The target is the ribonuclease VapC from Thermoproteaceae: MVKVLVDTDVVIDCVKGRLELGEGVYYISEITLYELLRGFTDIERAKRLLEDIFLVVWNDNSILLRAAEIYRELRRRGVTISDADILIGATAIAKNMPLWTRNVKHFTPLAEFGLKLYREGPRPP

The starting binder is a 69-residue minibinder: DDKEERLIRLAEDNSGAYLLYVFRAMRELYELFRRSRAARNGDPAVDDEEDRRVYEYRDRVDERFRRRR

Modelled complex:
Amino acid sequence: MVKVLVDTDVVIDCVKGRLELGEGVYYISEITLYELLRGFTDIERAKRLLEDIFLVVWNDNSILLRAAEIYRELRRRGVTISDADILIGATAIAKNMPLWTRNVKHFTPLAEFGLKLYREGPRPP
Amino acid sequence: DDKEERLIRLAEDNSGAYLLYVFRAMRELYELFRRSRAARNGDPAVDDEEDRRVYEYRDRVDERFRRRR
């Protein structure tokens, strides 16, 4: 059974039918949920549907403390990364889940903080 | 979380039913997304080619699950 934190761009690809979810339990961060919801006019219906597909990881102390630690170290090194990507990565790290994203280069700096990326091989439609 | 426990049990106990449930929710979510884009743009014809290709793919997947019922 696969447990994977799914980034916003991958969720959009799944919704559009460009990727299929295999057997597994799929999570999205609170930040990803927000990013998706602002794209819908019927926000409440979209939220119910997203929660039927994904389990939401809400921010807690472990996530926020890890995110702050990552921000401070990356800033010290002059590495620029968005707050959204830090929080998404920190969610994956704190909950010990690989992150499934197309934005691999944006998340490479987080590997040293324990971030693992989910590697999906080519799949026919 | 009560929902998390239910979803994990469904996925472990009956992966076919789980996948069908997820597929149906995805299809509804896509339709809602399309309507939201049309409402913001004021023109439902925008990006019809890409949306049509994706929509046709999803119809084929839905037919596969229907035939297995």

The site centers on a hydrophobic patch formed by target V15, F40, A46, L49, L50 and I53, bordered by charged residues such as K16, R18, E20, R45 and D52. The binder lays helix 2 across this patch. Helix 1 meets target M1, V25, Y27 and L55, while helix 3 runs beside target V15 through R18.

All structures and binding outcomes here come from computation, not measurement. Each mutant is compared with the parent sequence, the best design up to that point.

## Mutant 1: R58W

With R58W in helix 3, predicted affinity rises sharply. Arginine donates a hydrogen bond to the backbone of target V15 and touches G17. Tryptophan keeps the bond and rests against V15 itself. A rigid, neutral donor probably suits this spot better than a flexible cation near target K16 and R18. The mutant becomes the parent sequence.

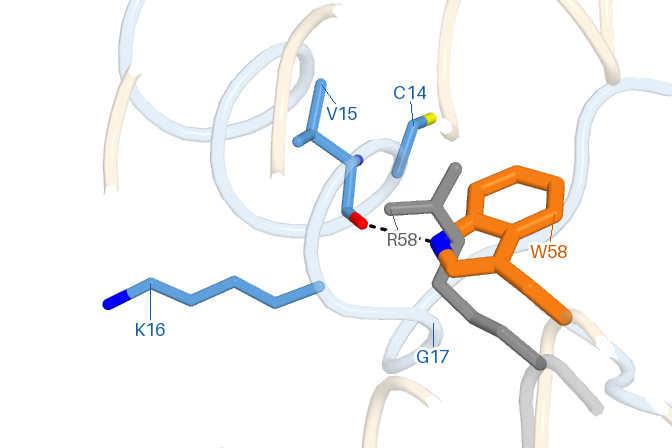
R58W beside target V15, K16 and G17, with the old side chain gray, the new one orange and target residues blue. Dashes in these pictures mark polar contacts in a single prediction; the discussion ignores those that don't recur across predictions.

## Mutant 2: Y18E and Y30N

Swapping in Y18E and Y30N, both in helix 2, sends computed binding far down. In the parent, binder Y18 only grazes target G24 and I53, whereas Y30 lies against target V15 and K16. The mutant cannot be placed reliably on the target. Losing the ring at position 30 is a plausible cause, although the new charge at 18 may contribute. The parent sequence stands.

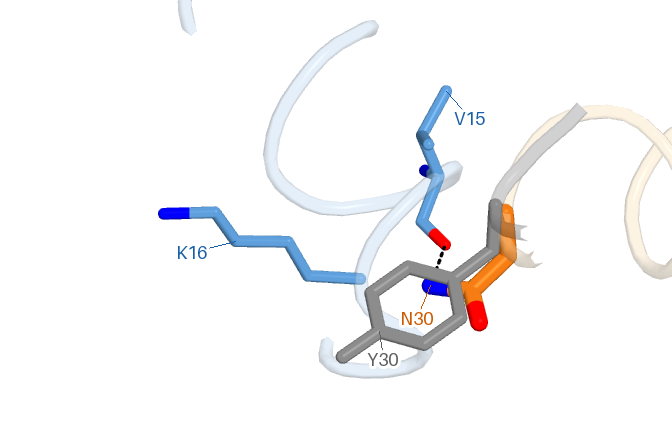
Y30N with target V15 and K16.

## Mutant 3: K3H and Y30L

Predicted affinity falls steeply with K3H and Y30L. Binder K3, in helix 1, ordinarily bonds to the backbone of target E51 and leans on L55. Again no dependable bound structure emerges. The shared loss of binder Y30 suggests that neither a small polar nor an aliphatic side chain replaces its ring, but neither mutant tests that position alone. Both swaps are dropped.

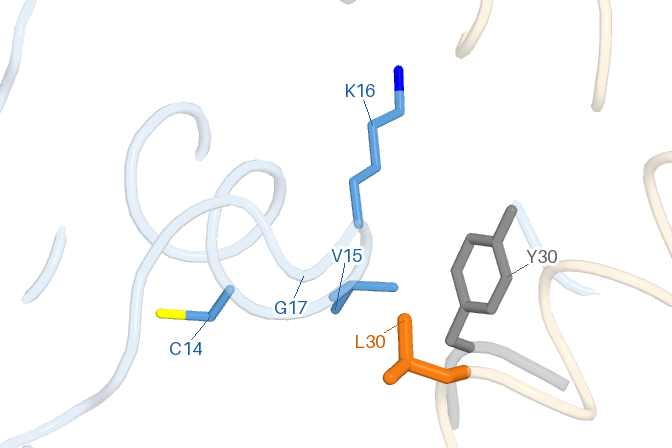
Y30L among target C14, V15, K16 and G17.

## Mutant 4: S36T, D51E and V54T

The combination of S36T, D51E and V54T is computed to be unfavorable. Binder S36, in helix 2, hydrogen-bonds to both the backbone and side chain of target T41; threonine retains only the backbone bond. In helix 3, T54 adds a bond to the target K16 backbone, position 51 remains without a stable partner, and Y57 loses its bond to target E20. The lost bonds may outweigh the gain, and the parent sequence is retained.

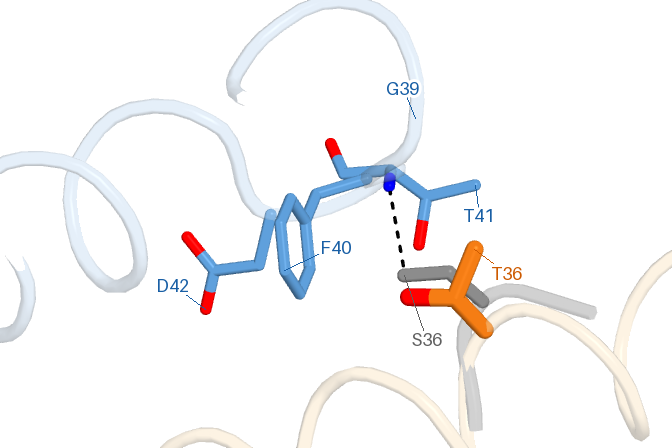
S36T beside target G39, F40, T41 and D42.

## Mutant 5: M26L

M26L leaves predicted affinity essentially unchanged. In helix 2, methionine touches target C14, L21 and I53, and leucine trades L21 for V15. This hydrophobic recess seems to accept either shape. The parent sequence keeps methionine.

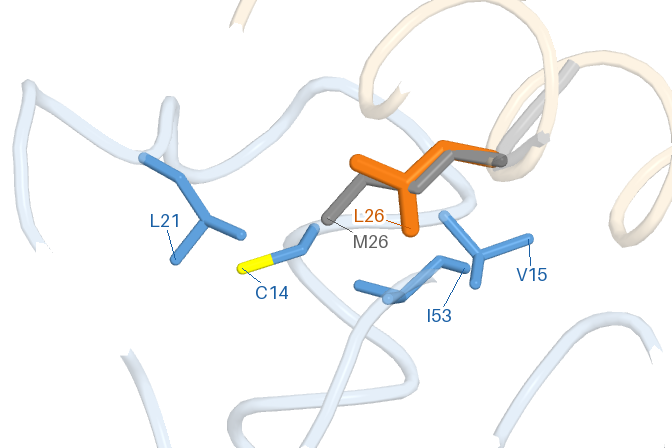
M26L among target C14, V15, L21 and I53.

## Mutant 6: I8M and R53N

Computed binding goes down with I8M and R53N. In helix 1, methionine preserves the contact with target V25 and also reaches target K3. In helix 3, asparagine gives up arginine's hydrogen bond to the target K16 backbone and finds no substitute. That bond may be worth more than relief from the like charge of target R18. Neither swap is carried forward.

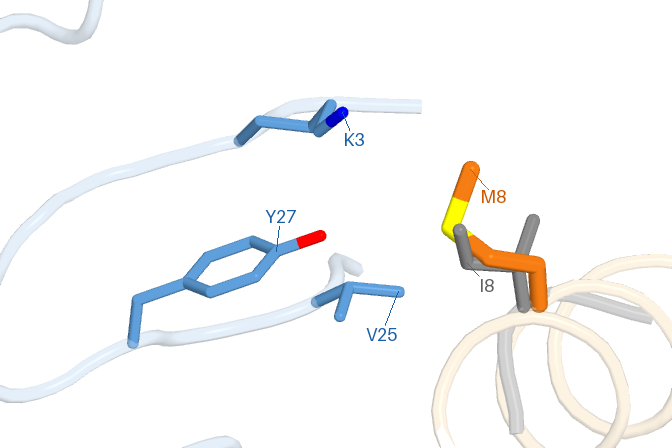
I8M near target K3, V25 and Y27.

## Mutant 7: A11G and Y57F

For A11G with Y57F, predicted affinity is lower. Binder A11 only brushes target M1 and V25, but glycine there could loosen helix 1. Phenylalanine at 57 still covers target G17, yet lacks the hydroxyl that bonds to target E20. Either effect could explain the decline, and the parent sequence stays.

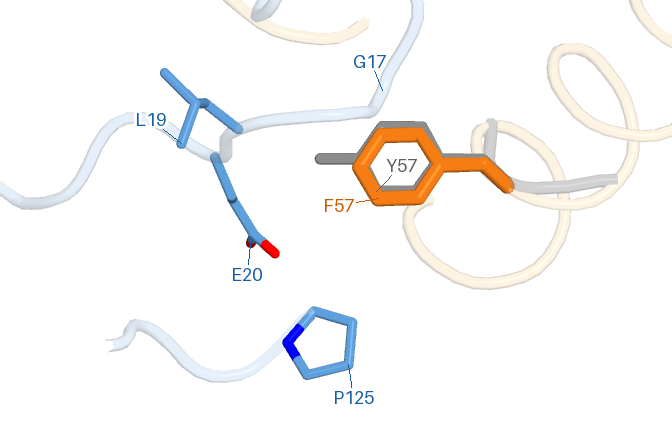
Y57F near target G17, L19, E20 and P125.

## Mutant 8: I8G and L32R

Predicted affinity decreases when I8G accompanies L32R. Glycine removes most of the contact between helix 1 and target V25. Binder L32, in helix 2, sits against target F40, R45 and A46. Arginine there forms a salt bridge with target D42, but leaves A46 and brings positive charge close to R45. The bridge apparently cannot repay the combined costs, so both swaps are discarded.

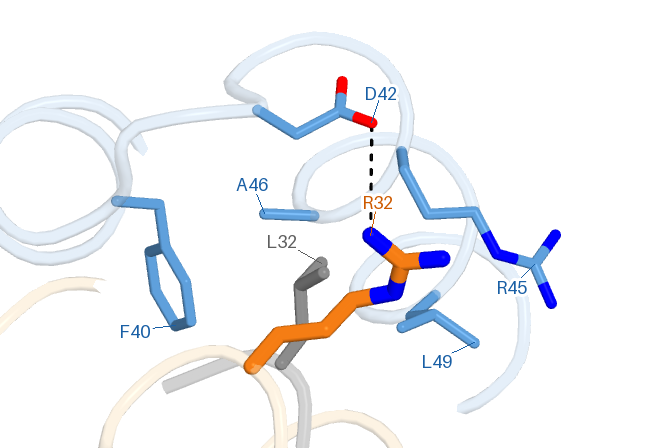
L32R among target F40, D42, R45, A46 and L49.

## Mutant 9: L7M and F33E

Predicted affinity increases with L7M and F33E. Each new binder residue keeps its predecessor's partner: M7 in helix 1 touches target L55, and E33 in helix 2 touches target F40. Elsewhere, binder K3 gains a salt bridge with target E51. Glutamate might complement nearby target K16, but no such bridge appears, and the contacts do not clearly explain the gain. This mutant is the new parent sequence.

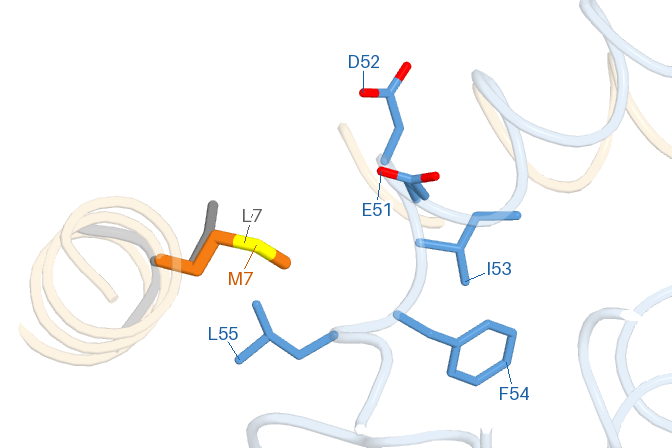
L7M beside target residues E51 through L55.

## Mutant 10: L32F, E33N and S36Q

Together, L32F, E33N and S36Q make computed binding go down sharply. All three binder positions still touch target F40, F32 additionally reaches target D42, and Q36 preserves the hydrogen bonds to target T41. The contacts thus offer little explanation; crowding by larger side chains or the lost negative charge could be responsible. The parent sequence is unchanged.

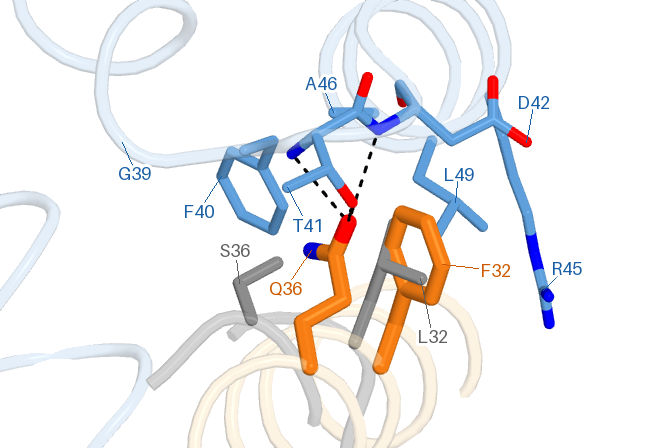
L32F and S36Q around target F40, T41, D42 and R45.

## Mutant 11: F23Y and L32V

F23Y with L32V is computed to be about neutral. In helix 2, tyrosine replaces a simple contact with target E20 by hydrogen bonds to E20 and the L21 backbone. The shorter V32 retains target F40 but no longer reaches R45 or A46. The effects may cancel, or both may be small. The parent sequence is kept.

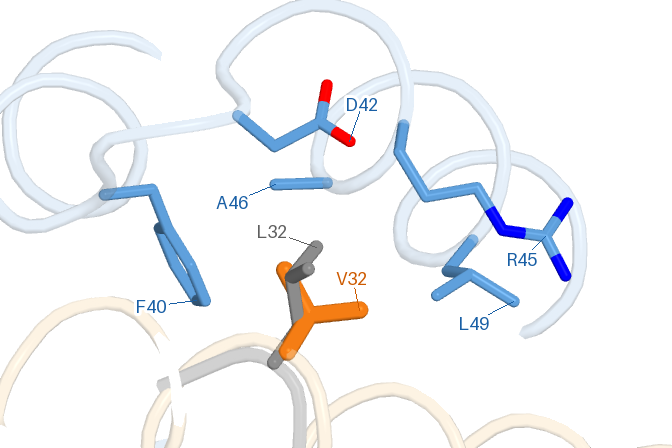
L32V near target F40, R45 and A46.

## Mutant 12: L29K and E50Q

Predicted affinity is far lower with L29K and E50Q, and the mutant has no reliable binding position. In the parent, binder L29 nestles among target F40, A46, L49 and L50, while E50 in helix 3 pairs with target R18. Lysine would put a charge in the hydrophobic center, probably the larger penalty, and glutamine would forfeit the salt bridge. Neither swap is adopted.

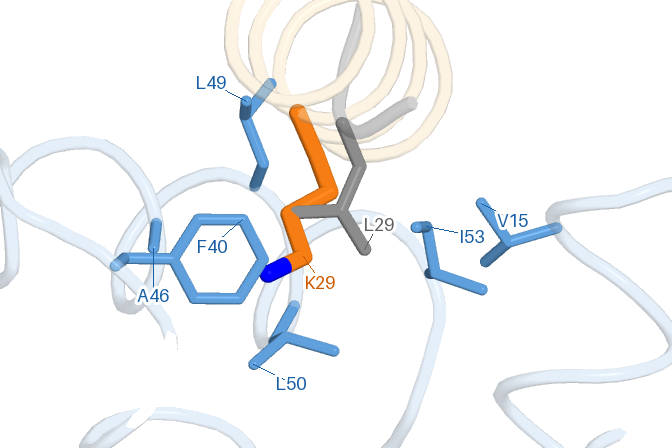
L29K, overlaid on the parent's pose, among target V15, F40, A46, L49, L50 and I53.

## Mutant 13: A25E

On its own, A25E is computed to be strongly unfavorable. Alanine in helix 2 faces target I53, and with glutamate no convincing complex is predicted. A carboxylate here would probably shed water against a hydrophobic surface while approaching acidic target D52. The parent sequence keeps alanine.

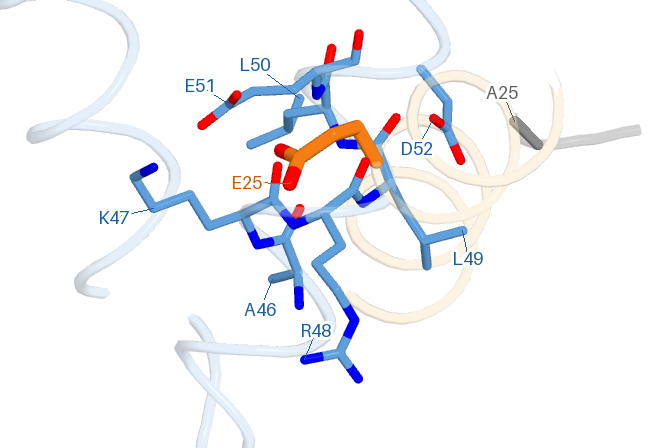
A25E, overlaid on the parent's pose, beside target residues A46 through D52.

## Mutant 14: E28L

Computed binding holds steady with E28L. Glutamate in helix 2 forms a salt bridge with target R45 and touches L49; leucine keeps only the L49 contact. The bridge may be worth little at this edge, or a more hydrophobic contact may compensate. Glutamate remains in the parent sequence.

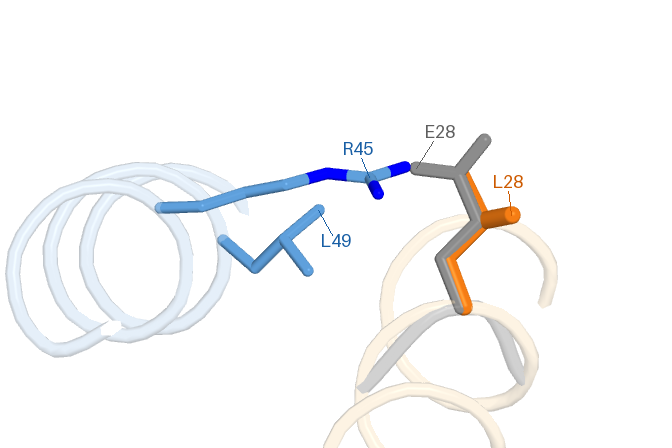
E28L with target R45 and L49.

## Mutant 15: S15P, A25L and W58Y

With S15P, A25L and W58Y, predicted affinity rises. Proline, at the start of helix 2, touches target E23 without serine's hydrogen bond, and binder L19 now meets target L21, G22 and E23. L25 spans target D52 and I53, suggesting that glutamate's difficulty there was charge rather than size. Y58 keeps the bond to the target V15 backbone, though not tryptophan's close packing. Binder K3 and Y21 lose a salt bridge to target E51 and a hydrogen bond to target D52, respectively. Broader packing along helix 2 may explain the gain, but no swap can be credited alone. All three enter the parent sequence.

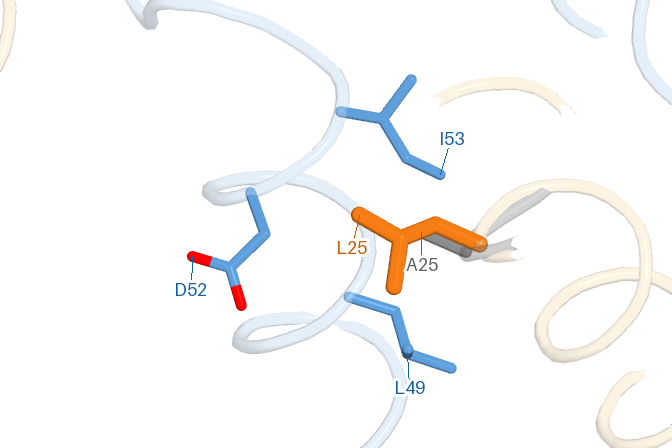
A25L beside target L49, D52 and I53.

## Mutant 16: F23Y and S36T

Combining F23Y and S36T leaves predicted affinity about level. Y23 turns from target E20 to L21, bonding to its backbone, while T36 again loses the bond to the target T41 side chain. Binder R40 and Y57 also lose bonds to target G39 and E20. Threonine therefore seems tolerable in this setting and may not account for the decline in mutant 4. The parent sequence stands.

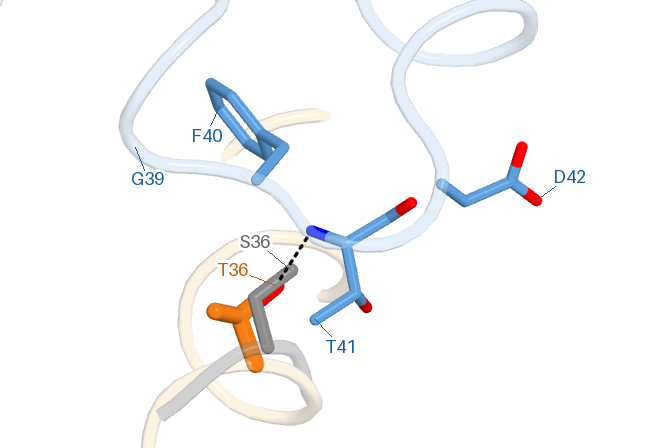
S36T with target G39, F40, T41 and D42.

## What the target favors

The best design is mutant 15, which differs from the start by L7M, S15P, A25L, F33E and R58Y and has a much higher predicted affinity: DDKEERMIRLAEDNPGAYLLYVFRLMRELYELERRSRAARNGDPAVDDEEDRRVYEYYDRVDERFRRRR

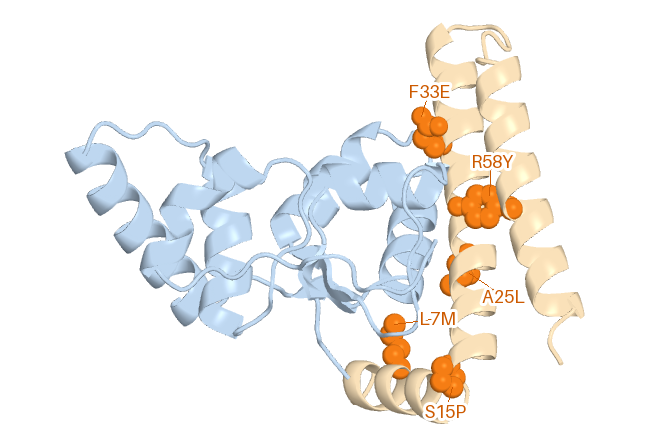
The final complex, with the target pale blue, the binder pale orange and side chains that differ from the start as orange spheres.

The predictions favor a nonpolar face on binder helix 2: leucine at 29, alanine or leucine at 25, methionine or leucine at 26, and a moderately sized aliphatic residue at 32. Tyrosine at 30 appears worth preserving against target V15 and K16, as do hydrophobic residues at binder 7 and 8, facing target L55 and V25.

Around this core, they favor a neutral aromatic donor at binder 58 for the target V15 backbone and a small hydroxyl side chain at 36 for target T41. Binder E50, R53 and Y57 supply polar contacts to target R18, K16 and E20, though their individual value is untested. Binder positions 23 and 28 are more permissive, and 33 accepts glutamate.

Above all, the predictions argue against negative charge at binder 25 and, with less certainty, against charge at 29 or 32, glycine in helix 1, and enlarging 32 and 36 together.